Target, bacterial tRNA pseudouridine synthase A: MRRILLTVEFHGGGFFGWQRQGAARTVQSTLEEAVRDLVGHEAAVHSSGRTDRGVHALAMAAHVDLDSRLDPASIMMALNARLPQDCKVRRAQEVDPRFHARFDAHSKLYRYSFVLGRSPSPLLADRACHMPRPLDVMAMANAARFLVGPHDFACFESSSDEADDEDGPDITADRYGPAAVASGHSAPPPWRKPRPRGSLRHLMALEVRRVGRLVQIEASADGFLRGMVRSIAGTLTQVGLGRQVPDWVRHVLASRDRREAGANMPPEGLTLVRVVYPPEALKWAP

Starting design, a 65-residue minibinder: DIEIENQVEDLNDAAAALSETNPEFKRKHIALQDEFVEARLDGEPPEKLRAIVERMRKLIAAAQQ

A model of the two together, with the target as the first chain:
């Protein structure tokens, strides 16, 4: 078995999210079926994180253990011959068998895009949220400053009856995952650092800018809670529309109450841009 | 090497729409792709790799008519 890190681009519109769930068309099931067809055995594809239904990715990171002699470029080409138009492997590399796409991630970058204009944009409608009114980008940027840093982001976590199912035992057992390390079956790799639990996160950057007709919110953090970026986007939109002053966001954060924050913005505006790993986690000479 | 890899990925992109509506085409395209990667693994010379790529190109062209 070799551990391969896949960098995957997908248009989320045709998928019921990342995570396999029954017969639904998901990114995970699509990748797992292509891998099985290529290598002739079942193989679990473990992502750096789960994306909701309709959310896009430029560079989702995922690892898979597979029994093949093909070089990584050949694995990528063979998978792409099997994959549908809306899901493609952009890079494949062999990594240390102790590498874990989720638990070794240093940071992730998400982008939420609005397209401004009274009428929808036919060319951007499936990759940006239509915003018929002007947004005060400076006010949004001022509000965003209050969210940067280590905080309790419970106010931006979506509640759901399905949250227990998605956080429960659907985490596939992995040789070097947290369960195997905690039980003493595997020693942690040298690069693995403890991750905060609960709703504590370090939001490393939150930037708002205008690019032509687009207003883009870019969020970089050590991890994100469910719905966190879409809720931040909804919250900053209230400021951008002049419905709330920038300082209001400070009160939202302090409340730890999701009902105080803005509504989740539509998923078509959200894209996972990249996942960053420590360089030592990616070095491998088999 | 990189040029031939780019050609194969271009052909995979061109084949993707055809494969969604034509299972027979999809099976033939995958078989040629697998032949290509096995030939690379076996160290076959570049002219043999290019011959497989040309067969992929012809398969796609025929399916587009």
């Amino acid at each position: 078995m070799r551990r391969i890190l896949l960098t995957v681009e997908f248009h989320g519109g045709g998928f019921f999210g990342w995570q396999r769930q029954g017969a639904a068309r998901t990114v995970q099931s699509t990748l797992e079926e292509a891998v099985r067809d290529l290598v002739g055995h079942e193989a679990a594809v473990h992502s750096s994180g789960r994306t909701d239904r309709g959310v896009h990715a430029l560079a989702m990171a995922a690892h898979v253990d597979l029994d093949s002699r093909l070089d990584p470029a050949s694995i990528m080409m063979a998978l792409n011959a099997r994959l549908p138009q809306d899901c493609k492997v952009r890079r494949a590399q062999e990594v240390d068998p102790r590498f874990h796409a989720r638990f070794d991630a240093h940071s992730k970058l998400y982008r939420y895009s609005f397209v401004l204009g009274r009428s929808p944009s036919p060319l951007l409608a499936d990759r940006a949220c239509h915003m018929p009114r002007p947004l005060d980008v400076m006010a949004m940027a001022n509000a965003a400053r209050f969210l940067v840093g280590p905080h309790d982001f419970a106010c931006f976590e979506s509640s759901s009856d399905e949250a227990d199912d998605e956080d429960g035992p659907d985490i596939t057992a992995d040789r070097y995952g947290p369960a195997a390390v905690a039980s003493g079956h595997s020693a942690p790799p040298p690069w693995r650092k403890p991750r905060p639990r609960g709703s504590l996160r370090h939001l490393m950057a939150l930037e708002v800018r205008r690019v032509g007709r687009l207003v883009q919110i870019e969020a970089s953090a050590d991890g994100f809670l469910r719905g966190m970026v879409r809720s931040i986007a909804g919250t900053l939109t209230q400021v951008g529309l002049g419905r709330q002053v920038p300082d209001w966001v400070r009160h939202v954060l302090a409340s730890r109450d999701r009902r105080e924050a803005g509504a989740n913005m539509p998923p078509e505006g959200l894209t996972l841009v990249r996942v960053v790993y420590p360089p030592e986690a990616l070095k491998w000479a088999p | 090497d990189i040029e031939i890899e780019n050609q194969v990925e271009d052909l995979n992109d061109a084949a993707a729409a055809l494969s969604e509506t034509n299972p027979e085409f999809k099976r033939k395209h995958i078989a040629l792709q697998d032949e290509f990667v096995e030939a690379r693994l076996d160290g076959e010379p570049p002219e043999k790799l290019r011959a497989i790529v040309e067969r992929m190109r012809k398969l796609i062209a025929a399916a587009q008519q």

The site centred on a target helix carrying Ala73, Ser74, Met76, Met77, Ala78, Asn80, Ala81 and Arg82. A loop with Arg69, Leu70 and Asp71 lay at one end, a loop with Gln85 at the other, and Lys88 sat on a nearby strand. The binder's first helix ran along Met77, Asn80 and Gln85, while its second reached from Arg82 back to Arg69. All structures and binding effects described here were computed, not measured, and may be mistaken.

Each mutant was compared with the parent sequence, meaning the best design up to that point. The first carried Val37Phe, and its predicted affinity was much lower. Val37, on the binder's second helix, had rested against the target's Leu70 and Ser74. The phenylalanine kept both and also reached Met77 and Ala78, but on the first helix Glu5 and Val8 lost the target's Met77, and Glu9 lost Met76. The ring may have been too bulky for both helices to stay seated, a cost that its extra contacts did not repay.

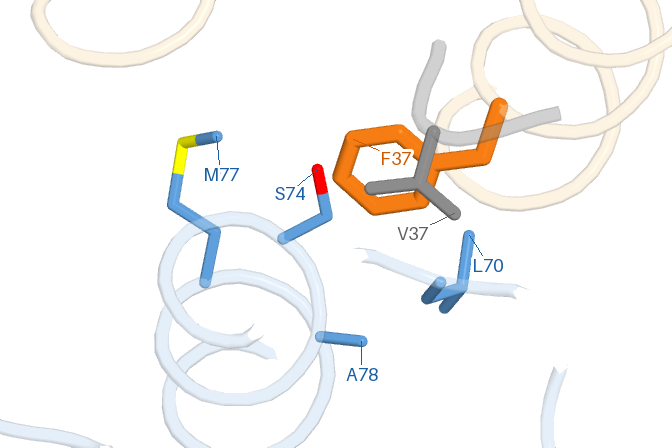
Val37Phe beside the target's Leu70, Ser74, Met77 and Ala78, with the old side chain in gray, the new one in orange and target residues in blue. In every panel, a dashed line is a polar contact in that particular model; a bond that most other predictions lack is treated as absent in the text.

Ile60Val gave a mutant expected to be a stronger binder. Position 60 lay on the third helix and made no lasting contact with the target as either residue. The gains appeared on the first helix, where Asp13 formed a salt bridge with the target's Lys88 and Ala17 met Gln85. Removing one methyl group may have adjusted how the binder's helices sat together, though the contacts did not reveal a mechanism. This mutant became the parent sequence.

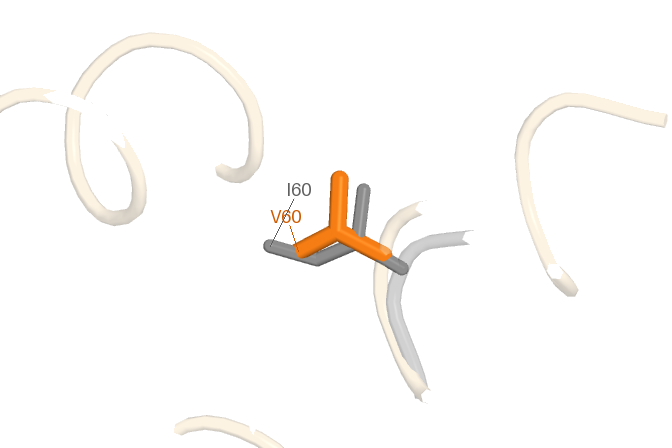
Ile60Val, with no target residue near enough to be drawn.

For Glu5Asp + Ile30Val, the predicted effect was strongly negative. Both shortened side chains kept their partners: Asp5 still touched the target's Met77, and Val30, on the second helix, added Ala81 to its contact with Arg82. Elsewhere, however, the binder's Glu9 lost Met76 and its hydrogen bond to Asn80, Asn12 lost Asn80, and Glu20 came near the like-charged Asp86 of the target. A shift of the first helix was a plausible cause, but neither substitution could be blamed alone.

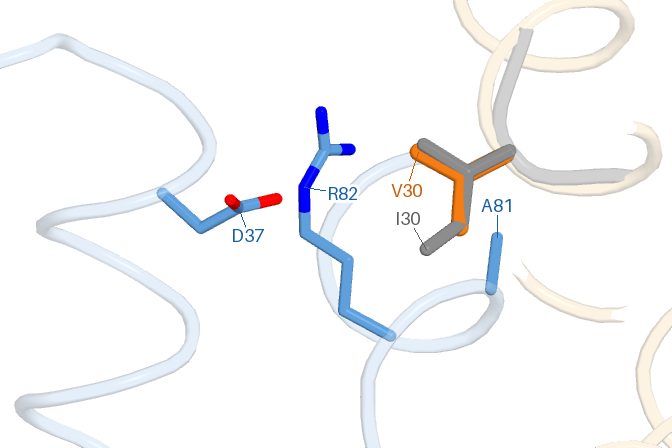
Ile30Val with the target's Asp37, Ala81 and Arg82.

Glu20His + Leu41Asp was expected to be a far weaker binder, and it could not be placed reliably on the target. In the parent sequence, Glu20 had hydrogen-bonded to the side chain and backbone of the target's Gln85, while Leu41 lay against Arg69 and Leu70 at the opposite end of the site. Aspartate would put a charge beside a nonpolar leucine and near the target's acidic Asp71, and histidine might not reproduce the bonds to Gln85. Either could have contributed.

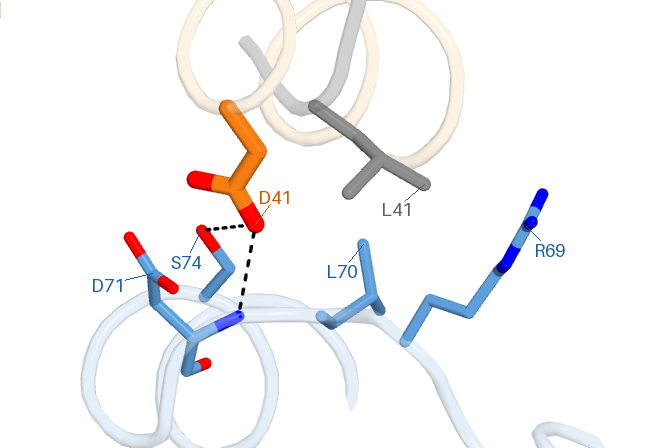
Leu41Asp with the target's Arg69, Leu70, Asp71 and Ser74.

Predicted affinity was also much lower with Asp34Glu + Val37Ile, for which no dependable complex emerged. On the second helix, Asp34 had formed a salt bridge with the target's Arg82, and Val37 had fitted against Leu70 and Ser74. Each substitution preserved the chemistry and added just one carbon. Crowding at position 37 would agree with the phenylalanine result, although the longer acid at position 34 might equally have disturbed the salt bridge.

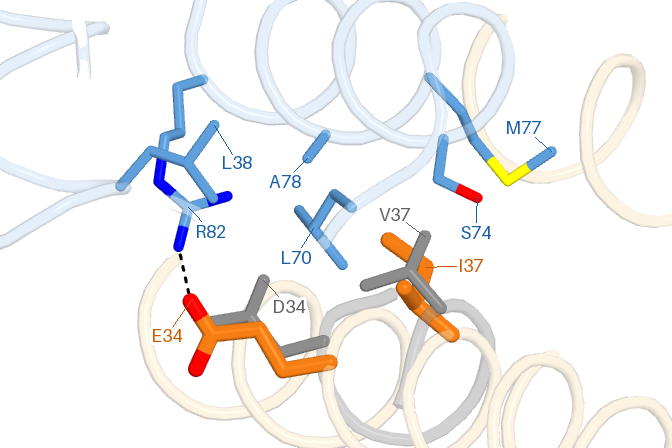
Asp34Glu + Val37Ile with the target's Leu38, Leu70, Ser74, Met77, Ala78 and Arg82.

The pair Ala17Leu + Arg40Gln had a large negative predicted effect and left the binder's position uncertain. Ala17 had touched the target's Gln85, and Arg40, on the second helix, had made a salt bridge to Asp71 and a hydrogen bond to Ser74. Glutamine is shorter than arginine and uncharged, so it could not have kept that salt bridge. Leucine also added considerable bulk at position 17, and the two effects could not be separated.

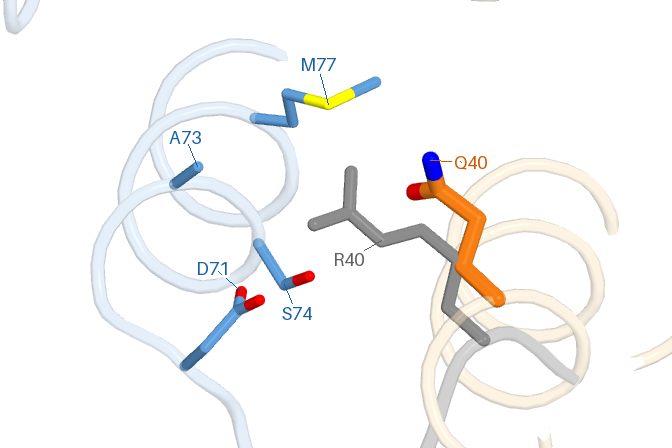
Arg40Gln with the target's Asp71, Ala73, Ser74 and Met77.

With Glu5Gln alone, the mutant was expected to bind much more weakly. Near the start of the first helix, glutamine touched the target's Met77 just as glutamate had. Farther along, Asn12 lost the target's Asn80, Asp13 lost its salt bridge to Lys88, and Ala17 lost Gln85. The helix appeared to have loosened, but the local contact did not explain why.

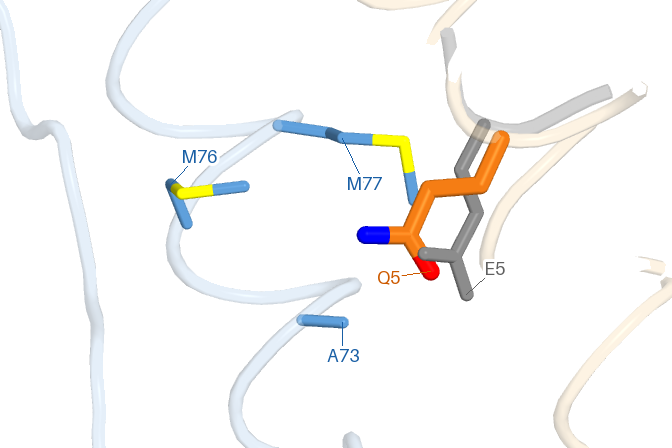
Glu5Gln with the target's Ala73, Met76 and Met77.

Leu41His lowered the predicted affinity. The histidine stayed against the target's Arg69 and gained hydrogen bonds to its side chain and backbone, but it gave up the contact that leucine had made with Leu70. The distant pairings of the binder's Asp13 with Lys88 and Ala17 with Gln85 also disappeared. Nonpolar contact with Leu70 may have been worth more than the new hydrogen bonds, since polar groups must shed water before they can pair. That reading also fitted the earlier mutant containing aspartate here.

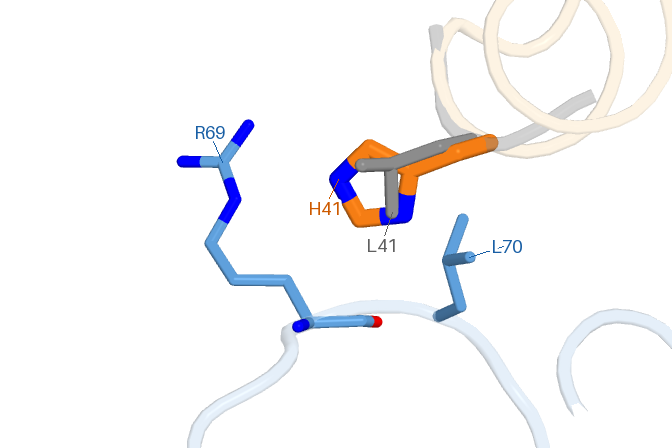
Leu41His with the target's Arg69 and Leu70.

The predicted effect of Ala17Val was positive. Valine touched the target's Gln85, as alanine had, and the gain came even though the binder's Glu20 lost its hydrogen bond to the Gln85 backbone. Two extra methyl groups probably covered the glutamine more fully. This did not mean that any larger residue would serve, since leucine had been tried only alongside Arg40Gln, in a mutant that fared poorly. Val17 joined Val60 in the parent sequence.

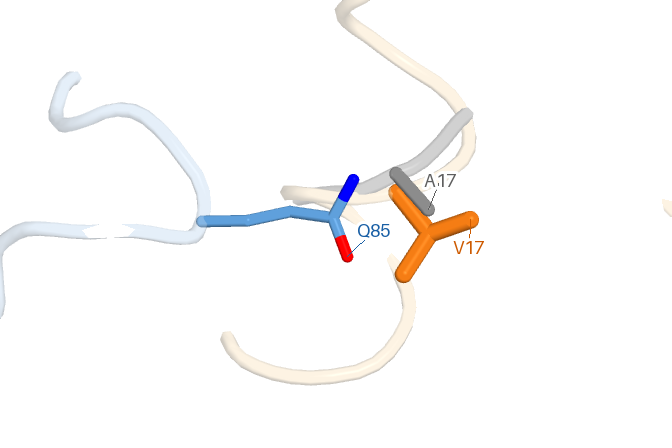
Ala17Val with the target's Gln85.

Glu5Gln was then made in this new parent sequence, and predicted affinity was far lower. Gln5 again kept the target's Met77. This time the binder's Glu9 lost Met76 and its hydrogen bond to Asn80, and Asn12 once more lost Asn80. A negative charge near the start of a helix can stabilize it, which might have favored glutamate. Charge alone would not account for the mutant containing Asp5, however, so side-chain length or the accompanying Ile30Val may have mattered there.

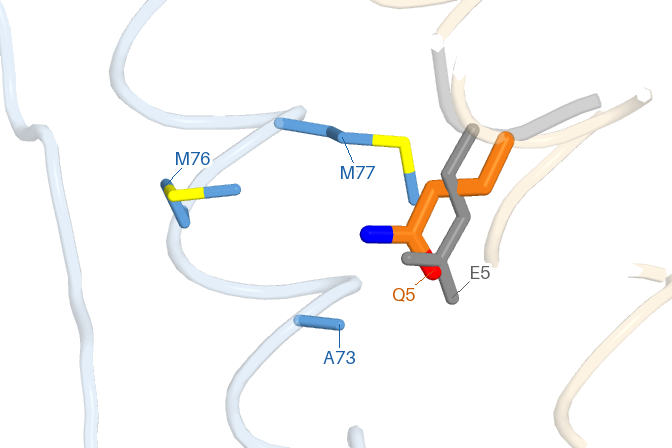
Glu5Gln with the target's Ala73, Met76 and Met77.

Gln33Trp was expected to be a much weaker binder, and its modelled placement was unreliable. Gln33, in the middle of the second helix, had lain against the target's Met77, Ala78 and Ala81. Although that patch was nonpolar, it belonged to a helix already in close contact with the binder, and there was probably no room for a rigid indole ring.

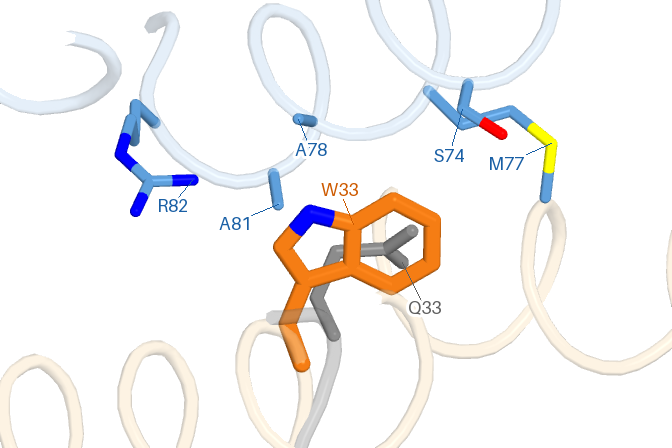
Gln33Trp with the target's Ser74, Met77, Ala78, Ala81 and Arg82.

Asp13Glu had a strongly negative predicted effect, again without a trustworthy complex. Asp13, on the first helix, had formed the salt bridge to the target's Lys88. Glutamate kept the charge but held it one methylene farther out, perhaps spoiling the geometry. With no reliable contacts to compare, the size of the loss remained unexplained.

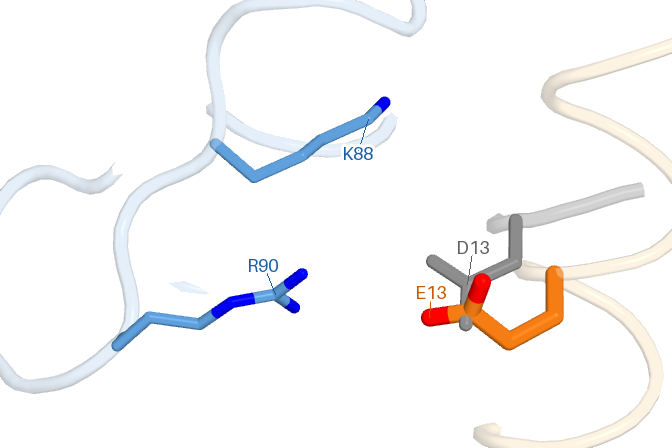
Asp13Glu with the target's Lys88 and Arg90.

For Asn12His + Glu20Asp, predicted affinity fell sharply and no binding arrangement could be assigned with confidence. The binder's Asn12 had hydrogen-bonded to the backbone of the target's Met77 while nestling against Asn80 and Ala81, and Glu20 had hydrogen-bonded to Gln85. A histidine ring may not have fitted the small amide's space, and aspartate may have fallen short of Gln85. Neither substitution was tested alone.

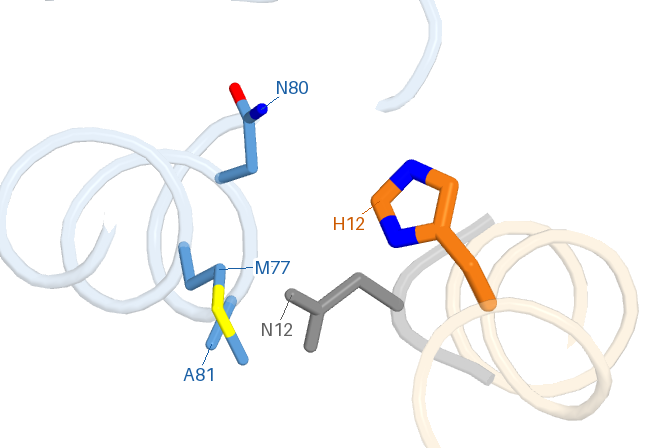
Asn12His with the target's Met77, Asn80 and Ala81.

Gln33Val + Pro46Lys was expected to be a stronger binder. Val33 kept only the target's Ala81, giving up Met77 and Ala78, and position 46, on the third helix, had no persistent target contact before or after. The binder's Lys26 gained contact with Arg82, including a hydrogen bond to its backbone, while Arg40 lost Met77 and Glu5 approached the like-charged Asp71. A small nonpolar residue at position 33 may have suited the tight space, consistent with the tryptophan result, but replacing the proline could also have helped. The Lys26 contacts were no explanation by themselves, having also appeared with Val37Phe and Glu5Asp + Ile30Val. Both substitutions were kept.

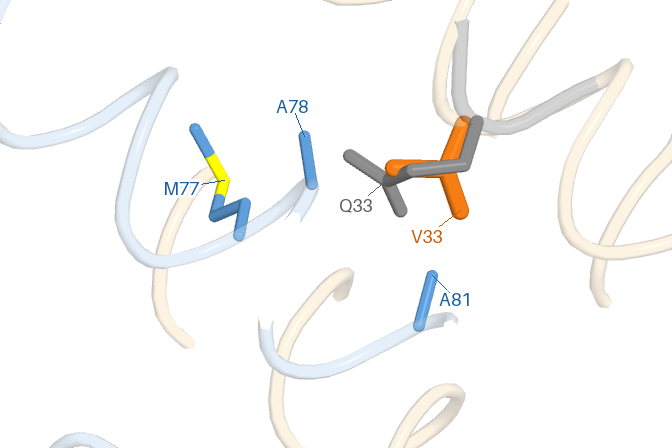
Gln33Val with the target's Met77, Ala78 and Ala81.

The best design overall was therefore Ala17Val + Gln33Val + Pro46Lys + Ile60Val. Its interface was modelled with confidence, and its predicted affinity was much higher than that of the starting design.

Final sequence: DIEIENQVEDLNDAAAVLSETNPEFKRKHIALVDEFVEARLDGEPKEKLRAIVERMRKLVAAAQQ

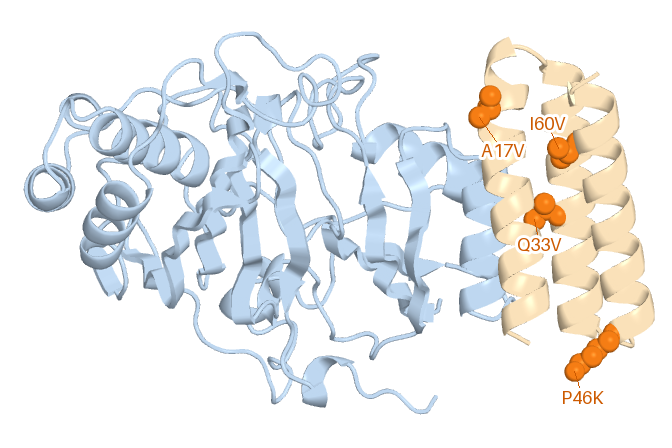
The whole final complex, with the target in pale blue, the binder in pale orange and the side chains that differ from the start as orange spheres.

Taken together, the predictions favored two helices fitted closely around the target's Met77 and Ala81. On the binder's first helix, Glu5, Val8, Glu9 and Asn12 covered Met77, with the latter two also holding Asn80. The short acid Asp13 paired with Lys88, and the compact, nonpolar Val17 lay against Gln85. On the second helix, the favored design had small nonpolar residues at positions 33 and 37, Phe36 against Met77, and leucine at position 41 against Leu70. Asp34 and Arg40 complemented the charges of the target's Arg82 and Asp71, although neither was tested alone. Away from the interface, valine was preferred to isoleucine at position 60.

The predictions disfavored large aromatic rings at positions 33 and 37, a polar residue at position 41, and even the conservative exchanges Glu5Gln and Asp13Glu. Extra contacts at one position were a poor bargain when the first helix lost its hold elsewhere.